The target was a DUF222 domain-containing protein from an Actinomycetes bacterium.

Target sequence: MRFASSRSSRSRLVDLVAALDEDDAPAAATWRLVSEAAAKLGLPRPSYPHVRRLVIAERHRRRLRRARNEILEEAASTLAAGRVPGFDYTLGRLLDAEAALAAEEAGVSETQGALRG

Starting nanobody, numbered sequentially along the chain: QVQLVESGGGLVQAGGSLRLSCAASGSILKSKLIGWYRQAPGKQRELVAAIYGGGSTSYADSVKGRFTLSRDNAKNTVYLQMNSLKPEDTAVYYCNVWEDEDYWGQGTQVTVSS

Here is the predicted structure of the unmutated complex.
Amino acid sequence: MRFASSRSSRSRLVDLVAALDEDDAPAAATWRLVSEAAAKLGLPRPSYPHVRRLVIAERHRRRLRRARNEILEEAASTLAAGRVPGFDYTLGRLLDAEAALAAEEAGVSETQGALRG
Amino acid sequence: QVQLVESGGGLVQAGGSLRLSCAASGSILKSKLIGWYRQAPGKQRELVAAIYGGGSTSYADSVKGRFTLSRDNAKNTVYLQMNSLKPEDTAVYYCNVWEDEDYWGQGTQVTVSS
């Protein structure tokens, strides 16, 4: 088989949405860009509803990353001020944020894995 | 707006290696997709390797494991390391950068002898 499997095509589509989607743009704009990129990469043209679901997931993942980064910035600011963060509390919050990101990554993969292939 | 110059092509024996370079006249940091295509005489141009997003790569099945795409953002340069070359890799290799439009280089010849 010289072309990508359905699993490979799904992985690249997720990557393309992550690369091409902008928070303040309509999902239709992302769909047009992703469609052009898919053609360049020899991938099937994706449907709009599929891309829209991926856009929603990507923007949720961006929110989770921003939340995690705020925790890290809070801890760094505390240390720069010469204070010791509450280790159990800060570590717990960071572990929760990282677990949420990991779950979101896995959920996106499972959602796209429902495609026949 | 972006000019691309390929280099590093040439004649090499089967099993050998070449490293192609694509130097861009401007920043490639905002590129949606950067890649290498090739076209052998009498054949359609085909994608060889592409890099997009935060570093995701895509390779044609015929080159996986042998070719490696990389970039150096400070030098505005994209590289294609080609190992274990075969006669069927003989082609003109073109660099492509996609931003708002496609930009193409003039191509560099790669010839792999038996």
């Amino acid at each position: 088989m010289r072309f990508a499997s359905s699993r490979s095509s799904r992985s690249r589509l997720v990557d393309l949405v992550a690369a091409l989607d902008e928070d303040d743009a309509p999902a239709a704009a992302t769909w047009r860009l992703v469609s052009e990129a898919a053609a360049k990469l020899g991938l099937p043209r994706p449907s709009y509803p599929h891309v829209r679901r991926l856009v929603i997931a990507e923007r949720h993942r961006r929110r989770l990353r921003r939340a995690r980064n705020e925790i890290l910035e809070e801890a760094a600011s505390t240390l720069a001020a010469g204070r010791v963060p509450g280790f159990d509390y800060t570590l717990g919050r960071l572990l929760d944020a990282e677990a949420a990101l990991a779950a979101e990554e896995a959920g996106v993969s499972e959602t796209q894995g429902a495609l026949r292939g | 707006q972006v000019q691309l110059v390929e280099s590093g092509g040439g004649l090499v024996q089967a099993g050998g290696s070449l490293r192609l370079s694509c130097a861009a006249s401007g920043s490639i940091l905002k590129s949606k997709l950067i890649g290498w295509y090739r076209q052998a005489p009498g054949k359609q141009r085909e994608l060889v390797a592409a890099i997009y997003g935060g570093g995701s790569t895509s390779y044609a099945d015929s080159v996986k494991g042998r070719f490696t795409l990389s970039r150096d953002n400070a030098k505005n340069t994209v590289y294609l390391q080609m190992n274990s070359l075969k006669p069927e890799d003989t082609a003109v290799y073109y660099c492509n950068v996609w931003e708002d439009e496609d930009y193409w280089g003039q191509g560099t010849q790669v010839t792999v002898s038996s």

All structures and changes in binding described here were predicted computationally, and none was measured at the bench.

The first variant combined Lys32→Trp, Tyr52→His, Ser58→Gln and Trp98→Met in the nanobody, and predicted binding was reduced. In the starting model, Lys32 of CDR1 lay against target Leu20 and Leu33. In CDR2, Tyr52 met target Asp15, Leu16 and Leu41, and Ser58 hydrogen-bonded to target Arg12. Trp98 of CDR3 covered target Glu36, Ala37 and Lys40. The variant could not be placed reliably on the target, and no single substitution could be blamed. The starting design remained the incumbent.

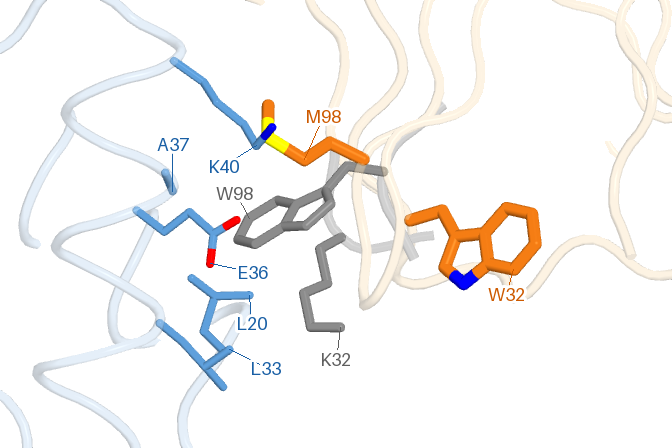
Trp98→Met and Lys32→Trp are overlaid on the starting pose, with old side chains in gray, new ones in orange, and target Leu20, Leu33, Glu36, Ala37 and Lys40 in blue. The close-ups each come from a single predicted structure, whose polar contacts are dashed; the text goes by what most predictions agree on, which may be fewer bonds.

Gly53→Tyr, in CDR2, was predicted to impair binding. The glycine had only grazed target Ala19, and the tyrosine variant had no dependable pose. The loop may have lacked room for a ring, or needed the backbone freedom of glycine.

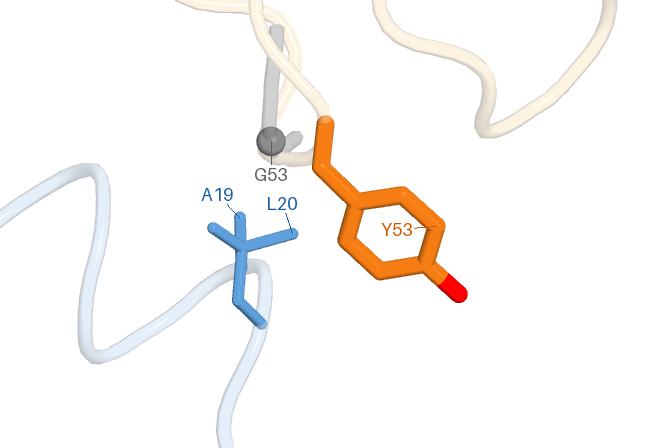
Gly53→Tyr is overlaid on the starting pose beside target Ala19 and Leu20.

With Leu33→Phe in the nanobody's CDR1, predicted affinity rose. The leucine had rested on target Leu41, whereas the phenylalanine reached both Leu41 and Lys40. The pose shifted, and binder Asn96 gained a hydrogen bond to target Lys40. A broad ring plausibly made a better cover for the nonpolar surface offered by a leucine and the stem of a lysine. This variant became the incumbent.

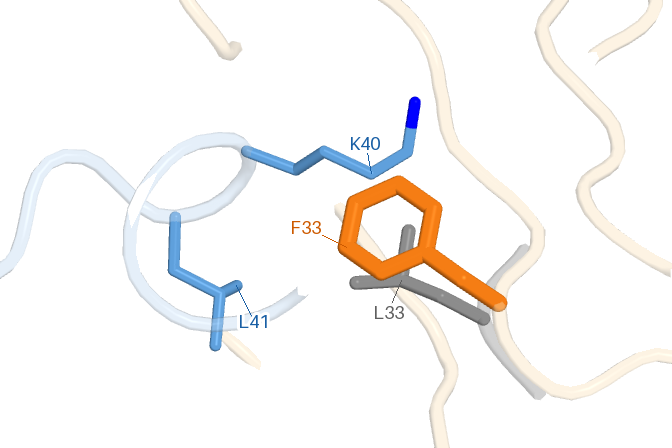
Binder Leu33→Phe is shown with target Lys40 and Leu41.

Ser31→Arg, also in CDR1, made predicted binding much weaker. The serine had no persistent contact with the target and the variant's placement was uncertain, so the contacts did not explain the loss.

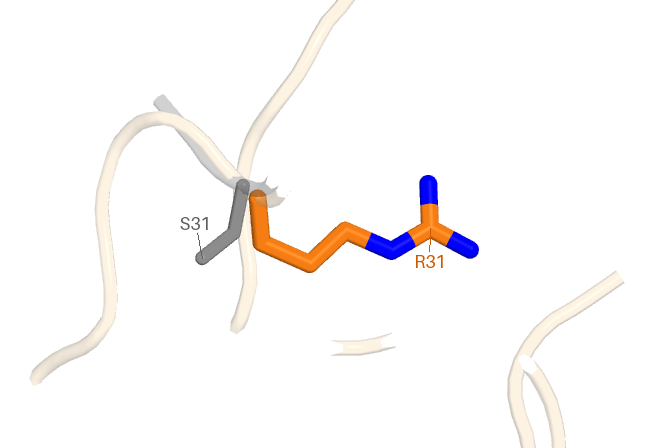
Ser31→Arg is overlaid on the incumbent's pose, with no target residue near enough to draw.

The combination of Phe33→Tyr, Tyr52→Ile and Trp98→Tyr was expected to hurt. In the incumbent, Phe33 lay on target Lys40 and Leu41, Tyr52 on target Leu16 and Leu41, and Trp98 across target Leu33, Glu36, Ala37 and Lys40. No trustworthy pose emerged. Reshaping these aromatic residues together may have spoiled their fit to a largely nonpolar surface.

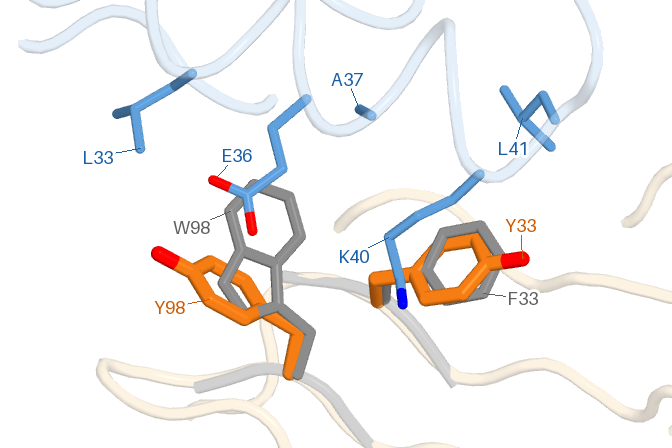
Trp98→Tyr and Phe33→Tyr are superimposed on the incumbent's pose with target Leu33, Glu36, Ala37, Lys40 and Leu41.

With Phe33→Thr, Gly53→Ser and Ser58→Gly, predicted affinity fell sharply. The substitutions removed the ring on target Lys40 and Leu41, added a side chain near target Ala19, and deleted the hydroxyl that bonded to target Arg12. Lost packing and hydrogen bonding were a reasonable explanation, though there was no reliable model to confirm it.

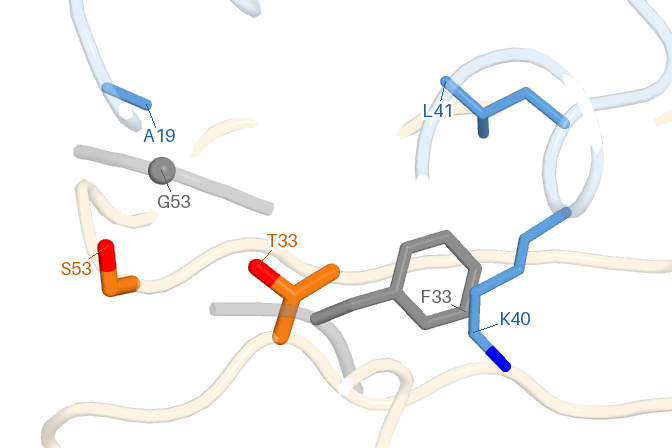
Phe33→Thr and Gly53→Ser are overlaid on the incumbent's pose near target Ala19, Lys40 and Leu41.

Asp100→Arg, a charge reversal in CDR3, reduced predicted binding. The aspartate had no lasting partner on the target, and the variant could not be positioned with confidence, which left the cause unclear.

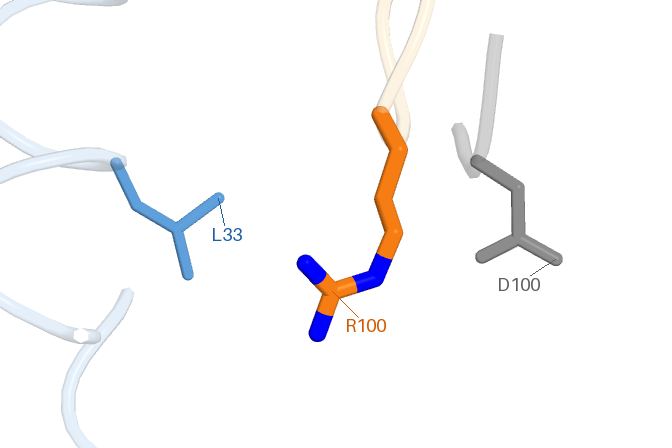
Asp100→Arg is superimposed on the incumbent's pose beside target Leu33.

Trp98→Phe was predicted to impair binding severely. The indole had spanned target Leu33, Glu36, Ala37 and Lys40, and the variant gave no settled pose. In this background, the smaller ring perhaps covered too little of that helical face.

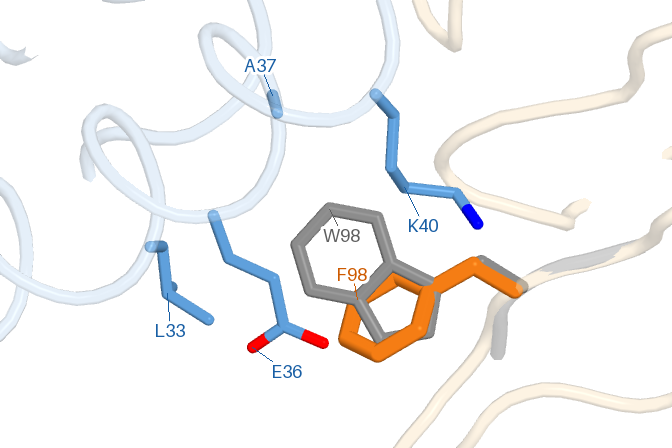
Trp98→Phe is overlaid on the incumbent's pose against target Leu33, Glu36, Ala37 and Lys40.

After Ser56→Pro in CDR2, predicted binding was far weaker. The serine had sat against target Asp15. Proline has neither a hydroxyl nor a backbone NH to offer a carboxylate, and it restricts the loop's shape. Either could have mattered, but the variant's pose was too uncertain to tell.

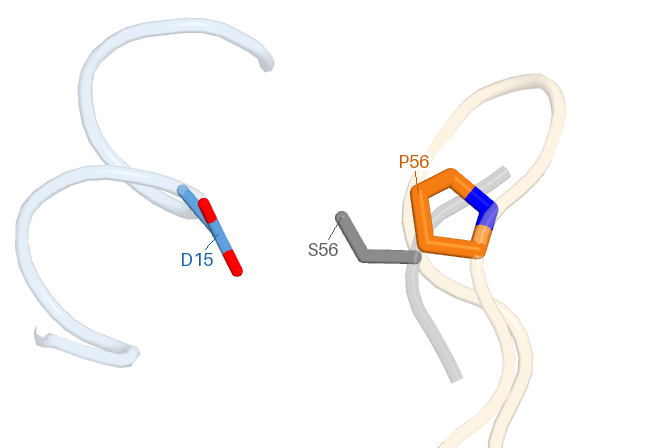
Ser56→Pro is superimposed on the incumbent's pose next to target Asp15.

Gly54→Ala, Trp98→Phe and Asp100→Arg came together in the next variant, and predicted binding was greatly improved. The pose shifted. Where Gly54 had brushed target Ala19, Ala54 made a backbone hydrogen bond to target Asp15. Phe98 kept the tryptophan's partners and added target Leu20, while Arg100 lightly touched target Glu22 and Leu33. Binder Phe33 extended onto target Leu16 and Ala37, and framework Leu47 moved from target Leu41 to Lys40. Binder Lys32 left target Leu20, and binder Tyr37 lost a hydrogen bond to the backbone of target Lys40.

Both CDR3 substitutions had been unfavorable alone in the same background, so their effect depended on their company. Ala54 may have encouraged a seating that suited them, but it was never tested by itself. All three were carried forward in the new incumbent.

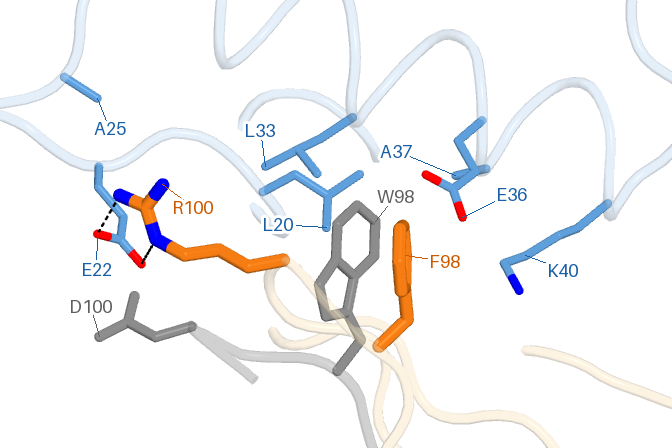
Trp98→Phe and Asp100→Arg are shown with the old binder laid onto the new pose, among target Leu20, Glu22, Leu33, Glu36, Ala37 and Lys40.

Ser56→Gln, Phe98→Ile and Asp102→Glu together were expected to hurt badly. Ser56 had by now been hydrogen-bonding to target Asp15 through both backbone and side chain, and Phe98 had occupied the patch around target Leu20, Leu33 and Ala37. Asp102 of CDR3 had formed a salt bridge with target Lys40, close to the like charge of target Glu36. With no credible pose for the variant, the loss of the short hydroxyl side chain or the flat ring could only be suspected.

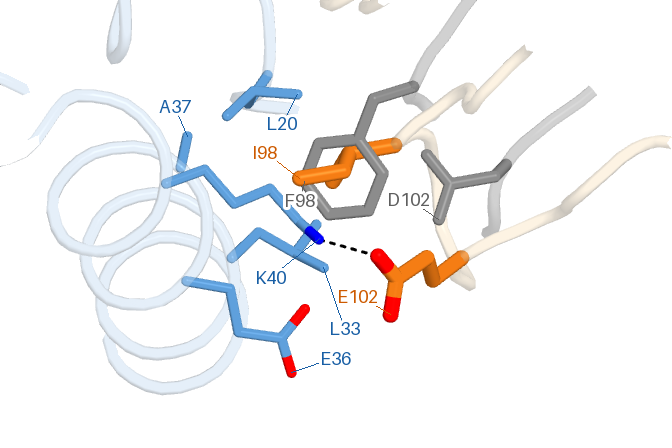
Phe98→Ile and Asp102→Glu are shown with target Leu20, Leu33, Glu36, Ala37 and Lys40.

For Phe33→Leu, Gly53→Leu, Ser58→Trp and Asp102→Gly, predicted affinity fell steeply. The variant gave up the ring that contacted target Leu16, Ala37, Lys40 and Leu41, along with the salt bridge to Lys40. It also added bulk where Gly53 had skimmed target Asp15, Ala18 and Ala19, and where Ser58 had just reached target Arg12 and Leu41. Its pose was unresolved, so lost contacts and crowding both remained possible causes.

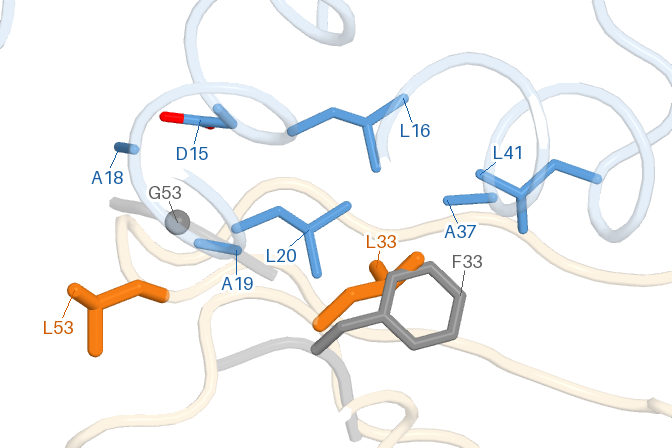
Phe33→Leu and Gly53→Leu are overlaid on the incumbent's pose, with target residues including Asp15, Leu16, Ala19, Ala37 and Leu41.

A variant carrying Ile28→Thr, Ser31→Arg, Ser58→Asn and Glu99→Gly was predicted to improve binding. Asn58 replaced the serine's glancing contacts with a hydrogen bond to target Arg12 and packing against target Leu41, and the backbone of binder Thr57 also bonded to Arg12. Gly99 grazed target Leu20 and Leu33, where the glutamate had made no stable contact. Its neighbor Arg100 settled against target Glu22 and formed a salt bridge with target Asp24, perhaps helped by the removal of an adjacent negative charge.

Binder position 28 stayed out of the interface, and Arg31 exchanged light contact with target Ala18 and Ala19 for a place near the like charge of target Arg65. Binder Phe33 lost its contact with target Lys40, and binder Asp102 left both that lysine and target Glu36. No one substitution could take the credit, and all four passed into the new incumbent.

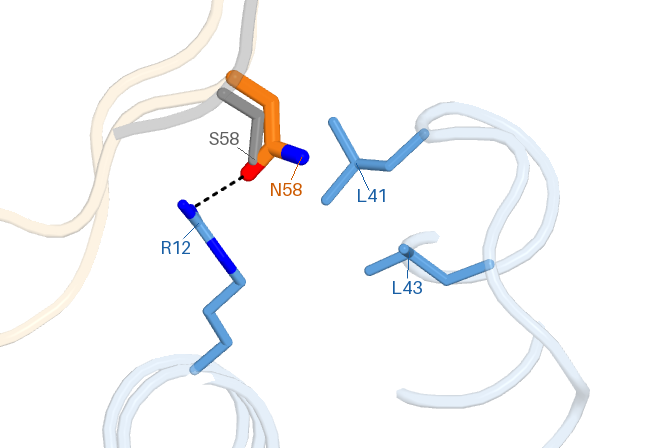
Ser58→Asn is shown with target Arg12, Leu41 and Leu43.

Arg31→Thr left predicted binding essentially unchanged. Threonine removed the positive charge near target Arg65 and lightly touched target Ala18 and Ala19, which suggested that the apparent repulsion had cost little. The incumbent kept Arg31.

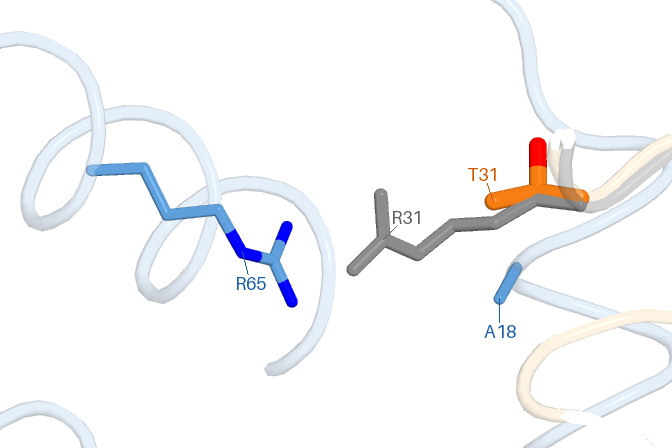
Arg31→Thr is shown with target Ala18 and Arg65.

Phe33→Met, Ser56→Asp and Asn58→Asp greatly reduced predicted binding. Met33 retained target Leu16 but lost Ala37 and Leu41. Asp56 put a negative charge beside target Asp15, formerly the serine's hydrogen-bond partner, and paired with target Arg7. Asp58 formed a salt bridge with target Arg12 and a hydrogen bond to target Ser5. In the shifted pose, binder Leu47, Tyr59 and Ala60 picked up contacts with target Phe3 or Ala4. Meanwhile, binder Tyr52 left target Leu41, and the backbones of Ala54 and Thr57 released target Asp15 and Arg12, respectively. The new salt bridges and contacts near the target's N-terminus apparently could not make up for the disrupted core.

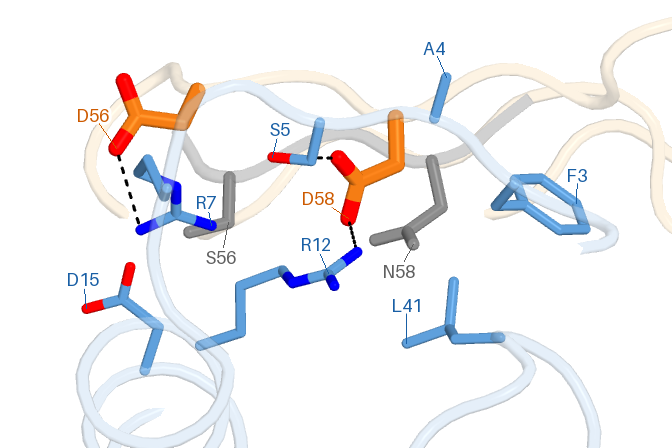
Asn58→Asp and Ser56→Asp are shown with target Phe3, Ala4, Ser5, Arg7, Arg12, Asp15 and Leu41.

With Gly55→Ser, Asn58→Gln and Phe98→Tyr, predicted affinity stayed about level. Ser55 made a backbone hydrogen bond to target Asp15, which the glycine had only brushed. Gln58 kept the asparagine's partners, reached target Leu43 and bonded to the backbone of target Leu41. Tyr98 preserved the ring's packing and added hydrogen bonds to target Glu36 and the backbone of target Leu33. The extra bonds may have merely repaid the cost of taking polar groups out of water. The incumbent was retained.

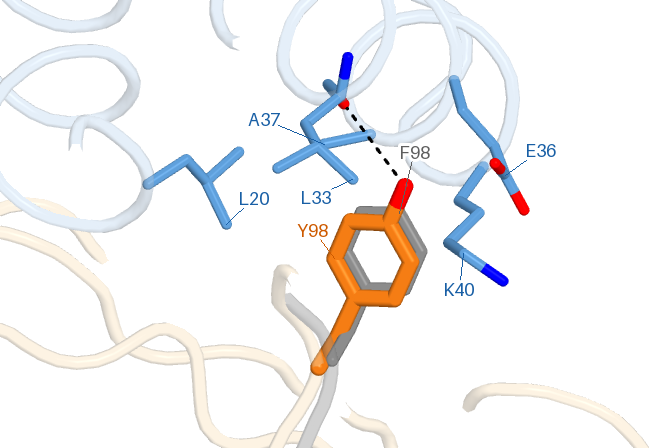
Phe98→Tyr is shown against target Leu20, Leu33, Glu36, Ala37 and Lys40.

Gly55→Asp, in CDR2, made no appreciable difference to predicted binding. It replaced a faint contact with target Asp15 by a nearby like charge, which solvent exposure may have made tolerable. The substitution was not kept.

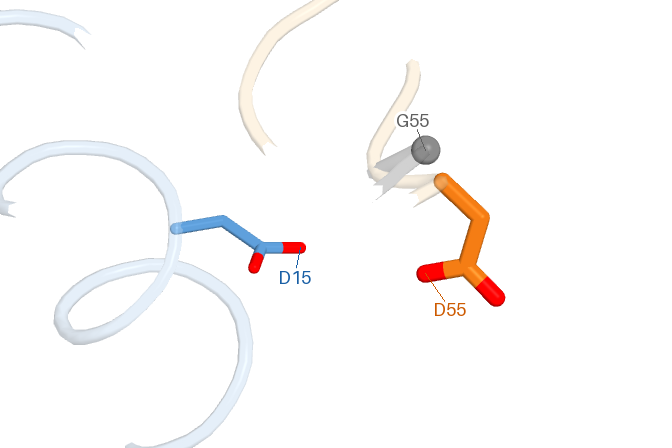
Gly55→Asp is shown beside target Asp15.

The best design overall therefore carried Ile28→Thr, Ser31→Arg, Leu33→Phe, Gly54→Ala, Ser58→Asn, Trp98→Phe, Glu99→Gly and Asp100→Arg. Its predicted binding was far stronger than that of the starting nanobody, and its interface was modelled with confidence.

Final sequence: QVQLVESGGGLVQAGGSLRLSCAASGSTLKRKFIGWYRQAPGKQRELVAAIYGAGSTNYADSVKGRFTLSRDNAKNTVYLQMNSLKPEDTAVYYCNVFGREDYWGQGTQVTVSS

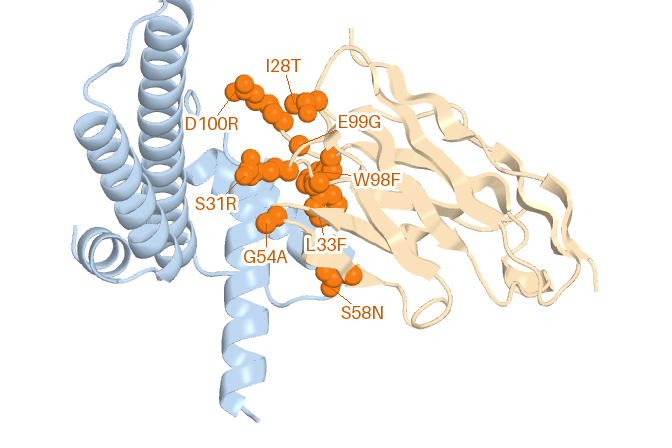
The whole final complex is shown with the target in pale blue, the binder in pale orange, and side chains that differ from the start as orange spheres.

The predictions favored a binder that laid aromatic rings over the nonpolar faces of the target's helices. Phe33 covered target Leu16, Ala37 and Leu41, Tyr52 lay on target Arg12, Asp15, Leu16 and Leu41, and Phe98 spanned target Leu20, Leu33, Glu36, Ala37 and Lys40. Phenylalanine at binder position 33 had the clearest support, since it helped as a lone substitution and every variant that replaced it fared worse, albeit alongside other changes. The preferred ring at 98 depended on context: tryptophan beat phenylalanine in the earlier pose, while phenylalanine or tyrosine fitted the later one.

Around that core, the models favored a CDR2 with compact residues hydrogen-bonding to the target's charged side chains. Ala54 and Ser56 engaged target Asp15, while the Thr57 backbone and a neutral amide at 58 engaged target Arg12. In CDR3, Arg100 suited the acidic target loop at Glu22 and Asp24, though only in combination with other substitutions. Binder positions 31 and 55 tolerated the changes tried in the final background. The predictions argued against proline at 56 and bulk at 53 and, less directly, against nonaromatic residues at 33 or 98 and acidic residues at 56 and 58 together.